# Reading an Acidic Patch Beside a Greasy Groove: A Nanobody on a Helix-Turn-Helix Protein

The target is a DNA-binding helix-turn-helix protein from Phascolarctobacterium, possibly one domain of a longer chain. The binder is a nanobody, a single antibody domain that grips its target mainly through three loops: CDR1, CDR2 and CDR3. Residues are numbered sequentially along each chain shown.

Target sequence: MFAEKYRSIGLNILYYRRLKGLSQEALSIKAGLTRSYISKIERGAARCGLEVFFLIAQALEVDPAELISDLPPGTESAQK

Starting nanobody: QVQLQESGGGLVQAGGSLRLSCAASGRTDSIHAMGWFRQAPGKEREFVAAIRLRSGSIKYVDSVKGRFTISRDNSKNTVYLEMNSLKPEDTAVYYCGASDRPGIRASDISKYNYWGQGTQVTVSS

Computed backbone of the complex, before any changes:
Amino acid sequence: MFAEKYRSIGLNILYYRRLKGLSQEALSIKAGLTRSYISKIERGAARCGLEVFFLIAQALEVDPAELISDLPPGTESAQK
Amino acid sequence: QVQLQESGGGLVQAGGSLRLSCAASGRTDSIHAMGWFRQAPGKEREFVAAIRLRSGSIKYVDSVKGRFTISRDNSKNTVYLEMNSLKPEDTAVYYCGASDRPGIRASDISKYNYWGQGTQVTVSS
């Protein structure tokens, strides 16, 4: 039902993680999660719950509303 | 560095309208949010309205909802504040603020690090 929304959330997390210079490993440590789980969330392959979502927003130091927003033009995934 | 220039202030009767403009120049590709703040005599500068430039999301202080509209010119780094149904309590110096911090809460004044000189808005009764 909401696959496109979770993909958008994942890409927003990827965007802010890269912009802040954090590896997936570094973000996972800050959020108390695994790197594997962060990777799945960023690809839209996992649908995180609200607690995990807010932990990621807190770790990124971004307003959660920016993570839920629709993707702007030019958003690209990071490799690695 | 980023320079902000406000314009459009003035004296208006209660119930009237004004349109403020804020043009950003310099390293504008580093700006993630722009907003309007105001300072009445003897009070601290307070949040009025802001837009986050990546998402386009907009936030207003409750006292101006339905009366003020913030907008952005996509081809310029300019934001506007359309102020309608103005009241004497809207009298203040209005400041344009910008943040180079990504993903901030739009109403968090402590995250805005570029400021214009301010433009006076006076609403007579």

The site poses a mixed chemical problem. Target residues Y15, Y16 and L19 offer aromatic and greasy surface, with the polar N12 close by. Next to them, target residues D63 and E66 carry negative charge, around the small A65 and P64. A good binder must satisfy both halves at once.

The starting nanobody divides the work. In CDR2, R52 forms salt bridges with D63 and E66, R54 hydrogen-bonds to N12 and packs against Y15 and P72, and S55 and S57 each hydrogen-bond to E66. In CDR3, P102 rests on Y16 and L19, while G103 pairs with D63, backbone to backbone.

Structures and outcomes here are both computed: the binding verdicts derive from interface scores on predicted structures, not from experiments. Each round changes the best design so far, called the reference.

## Round 1: R54H, S57N, G103D

This round alters two CDR2 contacts, R54 and S57, and the CDR3 glycine. The variant is predicted to bind worse, so the reference stays. The model finds no dependable placement for it, leaving its new contacts unknown. One likely problem is D103, which brings negative charge close to the target's D63.

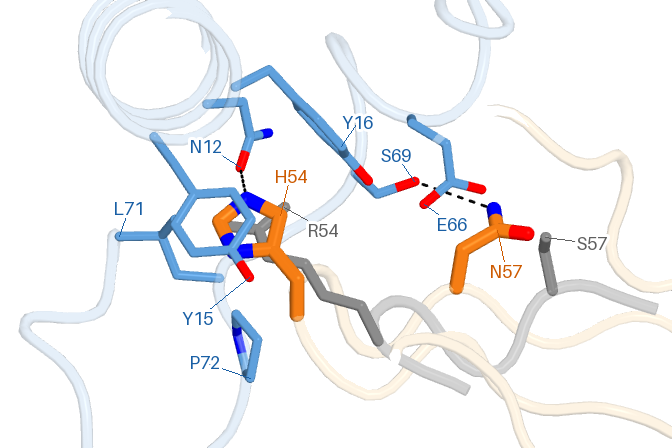
Nanobody mutations R54H and S57N near target residues N12, Y15, E66 and P72, with old side chains gray, new ones orange and target residues blue. Throughout, dashed lines are the polar contacts of just the one model drawn; the text counts only contacts that most of the models share.

## Round 2: R54Y, S55T, S57T

All three mutations fall in CDR2. Predicted binding is again worse, and the reference is unchanged. No reliable pose emerges. Both threonines keep the hydroxyl of the serines they replace, so the bigger chemical change is at 54, where tyrosine lacks the positive charge of the arginine that reached N12, Y15 and P72. That may be the costlier swap.

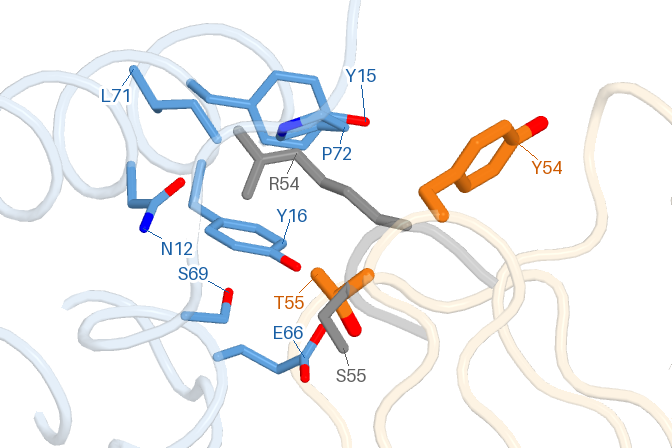
R54Y and S55T, laid onto the earlier design's pose, beside target residues N12, Y15, E66 and P72.

## Round 3: S55A, P102R, G103A

Here one CDR2 serine and two neighboring CDR3 residues change. The prediction is worse binding, and the mutations are dropped. The variant's pose is uncertain. Alanine at 55 has no polar group with which to keep the hydrogen bond to E66, a probable part of the loss. P102 and G103 also held contacts, so the blame cannot be divided.

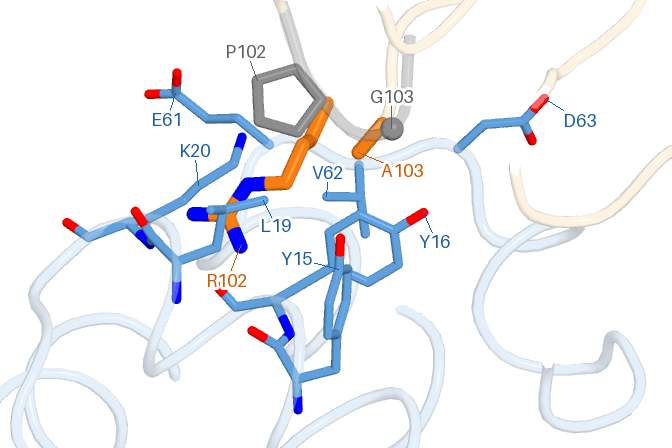
P102R and G103A, laid onto the earlier design's pose, near target residues Y16, L19 and D63.

## Round 4: R52D, S55E, G103F

Two CDR2 residues become acidic and the CDR3 glycine becomes phenylalanine. The variant is expected to bind worse; the reference holds. Its pose cannot be trusted in detail, but the charges suggest a reason: R52 paired with D63 and E66, and S55 with E66, so acids at both positions probably meet repulsion.

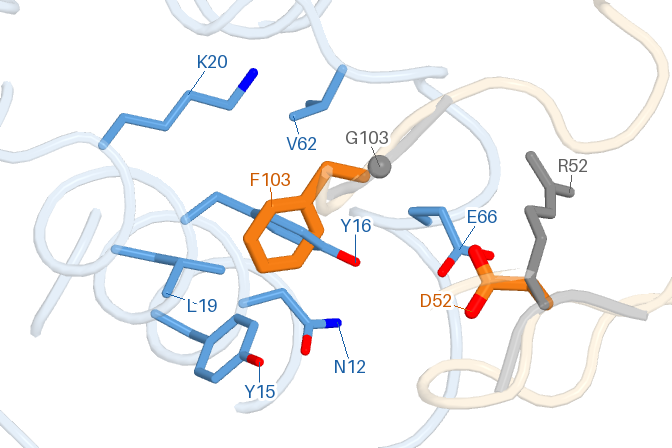
R52D and G103F, laid onto the earlier design's pose, near target residues Y16, L19 and E66.

## Round 5: P102V, G103I, I104V

Three consecutive CDR3 residues change. Modelled binding is worse, and the reference remains. Valine keeps position 102 greasy, and I104 only grazed D63, so the bulky isoleucine at 103 is a reasonable suspect: it may crowd the backbone pairing with D63. Without a settled pose, this stays a guess.

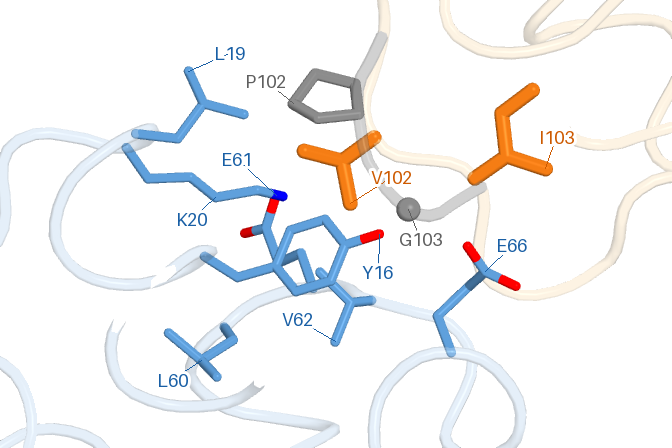
P102V and G103I, laid onto the earlier design's pose, near target residues Y16, L19 and E66.

## Round 6: R52S, R101E, I104F

One CDR2 arginine and two CDR3 residues change; R101 had no lasting contact with the target. Predicted binding is worse, and nothing carries forward. The structure is not confidently modelled. Together, R52S and R101E remove two positive charges and add a negative one, a plausible handicap against an acidic patch.

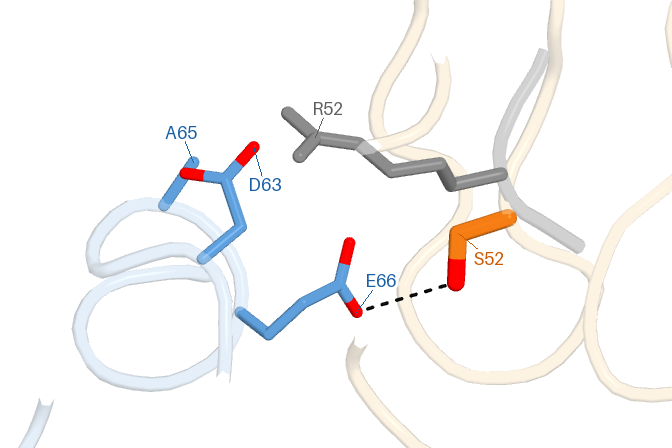
R52S near target residues D63, A65 and E66.

## Round 7: S57R, R101V, R105Y

This round changes S57 in CDR2 and two CDR3 arginines. The variant is predicted to bind better and becomes the new reference. R57 gives up the serine's hydrogen bond to E66 but packs against A65. Y105 now lies against D63 and P64, where R105 had only brushed D63, and the backbone of P102 gains a hydrogen bond to K20. V101, like R101, makes no steady contact. The larger side chains at 57 and 105 probably help by covering more of the target, though their shares cannot be separated.

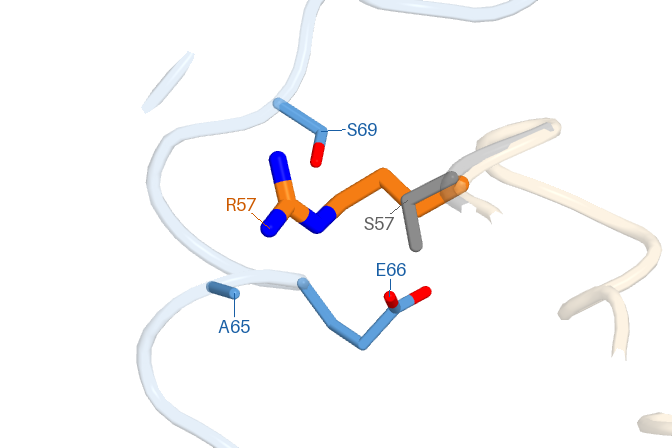
S57R near target residues A65, E66 and S69.

## Round 8: R52S, I104A, S107D

R52S returns, now beside R57, with two CDR3 changes. Predicted binding improves, and this design becomes the reference. S52 replaces the arginine's salt bridges with a hydrogen bond to E66, while the binder's K59 gains a salt bridge with D63. A104 still merely grazes D63, and position 107 stays out of contact. Positive charge from other residues may make R52 dispensable here, which would fit serine's failure in different company in round 6.

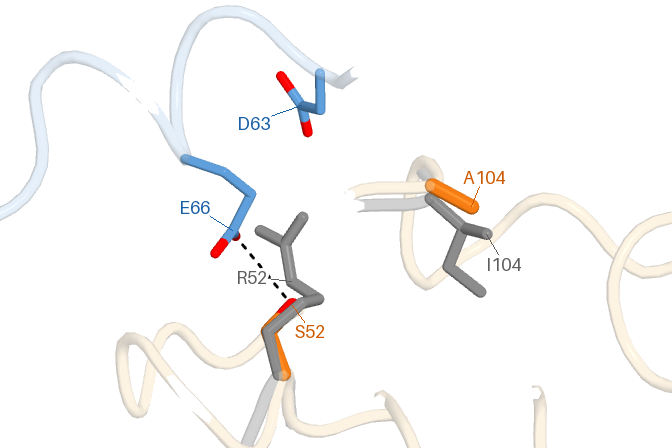
R52S and I104A near target residues D63 and E66.

## Round 9: R54I, P102A, G103D

Three contact residues change: one in CDR2, two in CDR3. The variant is predicted to bind much worse, and the reference stays. In that reference, R54 touches Y16 as well as N12, Y15 and P72. Isoleucine is greasy enough for the tyrosines but cannot hydrogen-bond to N12 through its side chain, a likely cost. The new pose is unresolved.

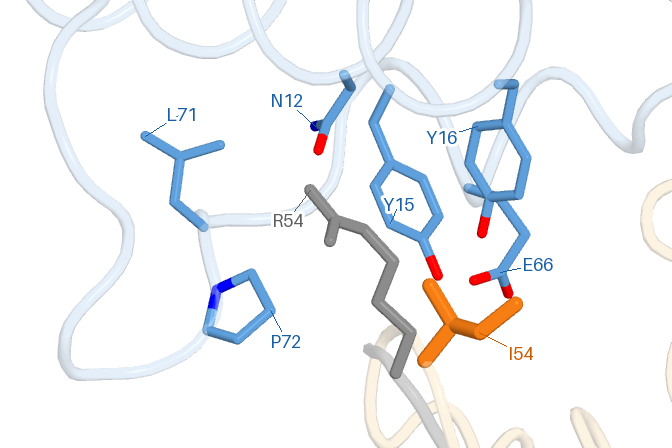
R54I, laid onto the earlier design's pose, near target residues N12, Y15, Y16 and P72.

## Round 10: H32Y, R57S, Y105R

CDR1 is altered for the first time, while 57 and 105 return to their starting residues. Binding is predicted to be much worse, so the reference is kept. R57 now forms a salt bridge with D63 besides packing on A65; uncharged serine cannot replace that bridge, which probably matters. H32 only skimmed Y15 and L19, and the uncertain pose does not show what Y32 does.

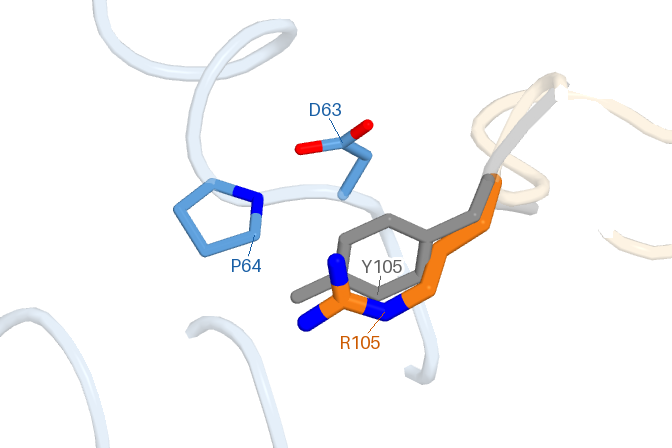
Y105R near target residues D63 and P64.

## Round 11: R54F, P102T, Y105H

The mutations strike one CDR2 contact and two in CDR3. Predicted binding drops sharply, and the reference survives. Phenylalanine could still favor aromatic neighbors, but it has no polar group for N12, which may explain part of the fall. P102 and Y105 were also in contact, and the model offers no firm replacement pose.

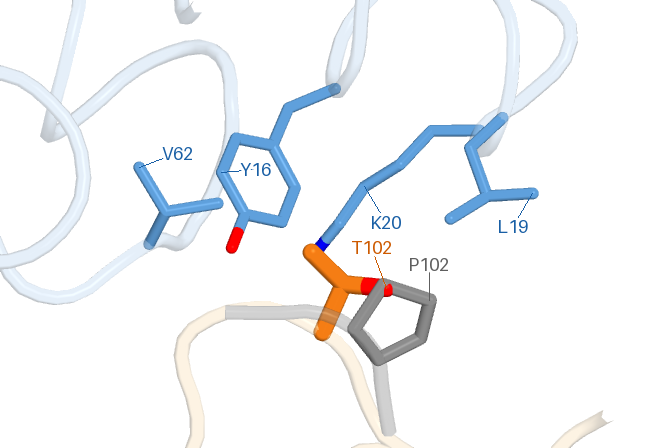
P102T, laid onto the earlier design's pose, near target residues Y16, L19 and K20.

## Round 12: H32N, R57S, Y105R

This is round 10 with asparagine instead of tyrosine at 32. It too is predicted to bind much worse, and the reference stands. This time the contacts can be read: N32 has no steady contact, S57 just skims A65 and E66, and R105 keeps D63 but loses P64. Losing the charge pairing between R57 and D63 is the likeliest large cost.

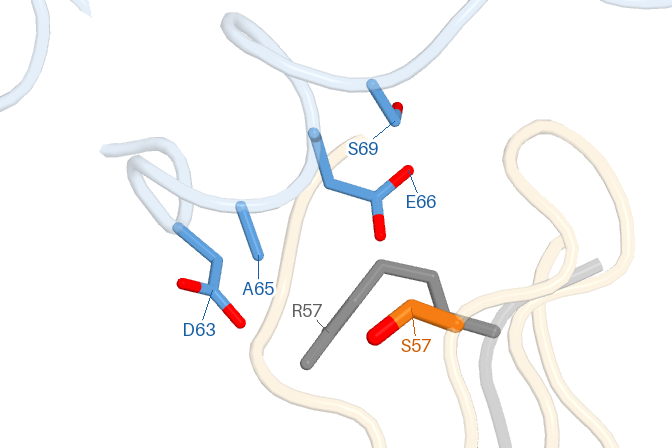
R57S near target residues D63, A65 and E66.

## Round 13: R54I, R57S, P102L

Two CDR2 arginines and the CDR3 proline are replaced. The computed result is much worse binding, with no change of reference. Leucine keeps 102 greasy, but both arginines lose their charge, probably weakening the hold on N12 and D63. No trustworthy pose is available to test this.

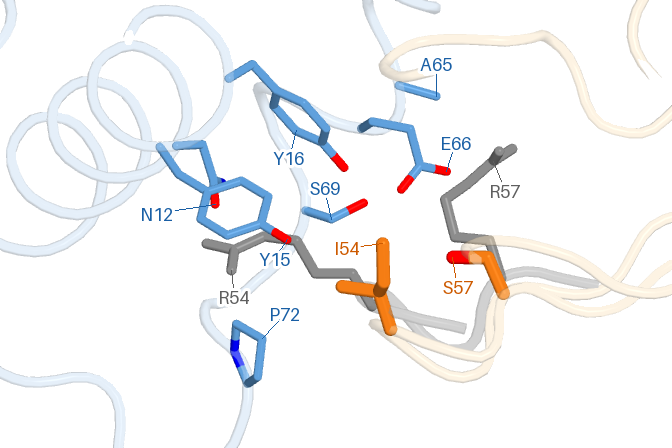
R54I and R57S, laid onto the earlier design's pose, near target residues N12, Y15, Y16 and A65.

## Round 14: S55G, A104E, Y105L

One CDR2 serine and two adjacent CDR3 residues change. Predicted binding is far poorer, and the reference persists. E104 introduces negative charge where A104 grazed D63, so repulsion is a fair inference. S55 and Y105 also supplied contacts, however, and the variant's own arrangement is unclear.

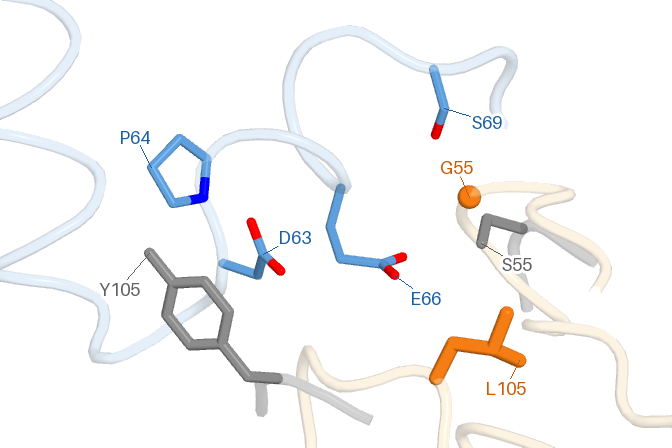
S55G and Y105L near target residues D63, P64 and E66.

## Round 15: R54P, S55Y, R57G

All three mutations sit in CDR2. The variant is expected to bind much worse and is set aside. Both arginines vanish, and with them the positive charge near N12 and D63, probably a heavy loss. Tyrosine at 55 keeps a hydroxyl but is much bulkier than serine. Its pose remains unsettled.

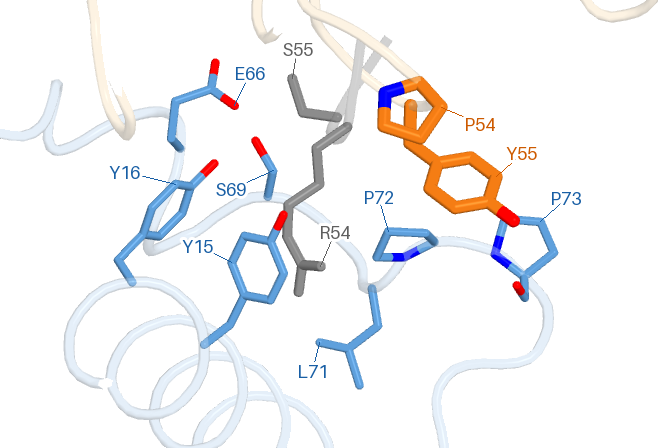
R54P and S55Y, laid onto the earlier design's pose, near target residues Y15, Y16, E66 and P72.

## Round 16: R57S, V101R, N113D

R57S appears with two CDR3 changes at positions that had no steady target contact. Predicted binding is much worse; the reference is retained. Because only R57 was touching the target, losing its salt bridge with D63 is the leading explanation. The other two mutations also shift charge, so the case is strong but not closed.

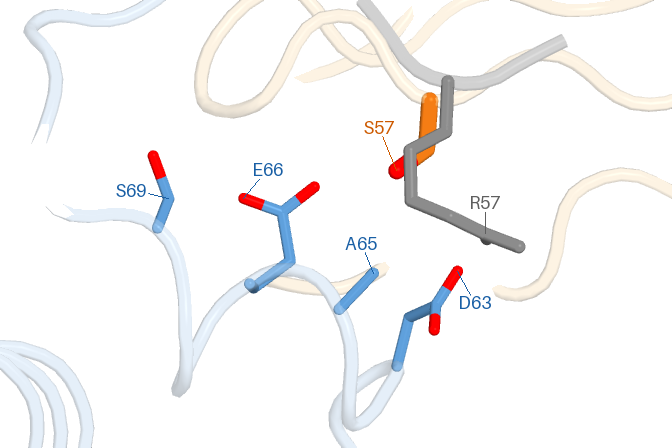
R57S near target residues D63, A65 and E66.

## Round 17: H32Y, I58T, A106L

One residue changes in each loop, with R57 and Y105 left intact. The variant is predicted to bind better and becomes the reference. Y32 packs against L19, where H32 had only skimmed the surface; its larger aromatic ring is the likely benefit. T58 makes no steady contact, and L106 just grazes D63. The gain comes even though K59 loses its salt bridge with D63.

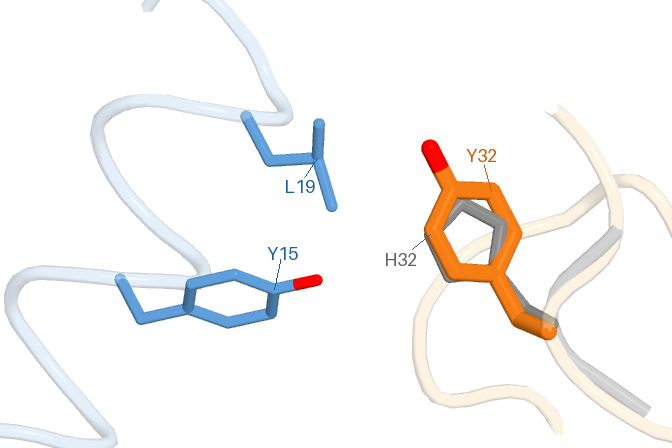
H32Y near target residues Y15 and L19.

## Round 18: S52Y, R54F, S55G

Three CDR2 contact residues change together. Binding is predicted to be much worse, so the reference is unchanged. S52 and S55 both hydrogen-bonded to E66; glycine has no side chain to do so, and this probably contributes. The loss of R54 is confounded with it, and the pose is not reliable.

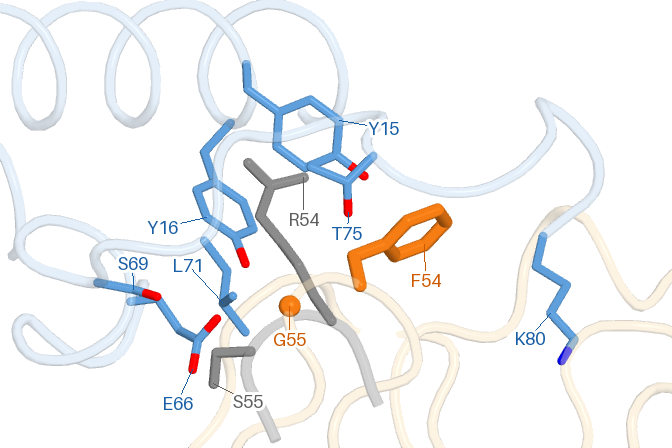
R54F and S55G near target residues Y15, Y16, E66 and S69.

## The final design

The best design is the one from round 17, predicted to bind far better than the starting nanobody.

Final nanobody: QVQLQESGGGLVQAGGSLRLSCAASGRTDSIYAMGWFRQAPGKEREFVAAISLRSGRTKYVDSVKGRFTISRDNSKNTVYLEMNSLKPEDTAVYYCGASDVPGAYLDDISKYNYWGQGTQVTVSS

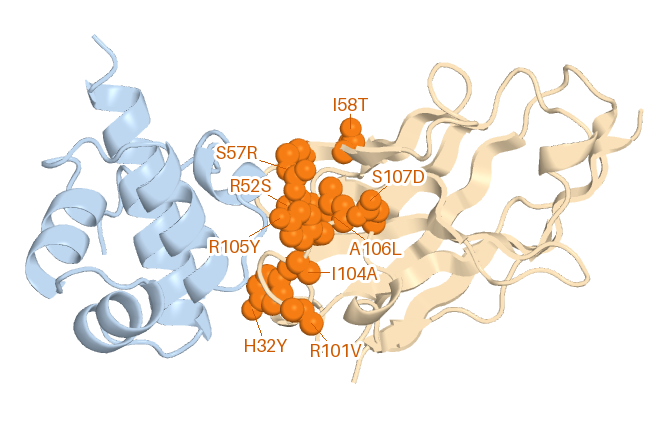
The final complex, with the target pale blue, the nanobody pale orange and the side chains that differ from the start shown as orange spheres.

## What this target wants from a binder

The predictions favor a CDR2 that matches the acidic patch. At 57, arginine bridges D63 and E66 in the final model and packs on A65; every variant that removed it fell sharply, though always with other changes. At 52, serine suffices once R57 is present, while aspartate and tyrosine appeared only in losing sets. At 55, the small, polar serine hydrogen-bonds to E66, and no replacement succeeded.

Position 54 favors arginine, which joins N12 to the surface of Y15, Y16 and P72. Histidine, tyrosine, phenylalanine, isoleucine and proline all appeared in weaker designs, so neither an aromatic ring nor grease alone seems enough.

In CDR3, the predictions favor proline at 102 against Y16 and L19, glycine at 103 for its backbone pairing with D63, and tyrosine at 105 against D63 and P64. Replacements for the first two never appeared in an improved design. In CDR1, tyrosine at 32 suits L19, but it did not rescue a design lacking R57 and Y105.

Above all, avoid adding acids that face D63 and E66, and avoid trading away R54 or R57. Since mutations always came in threes, these remain well-supported leanings rather than isolated effects.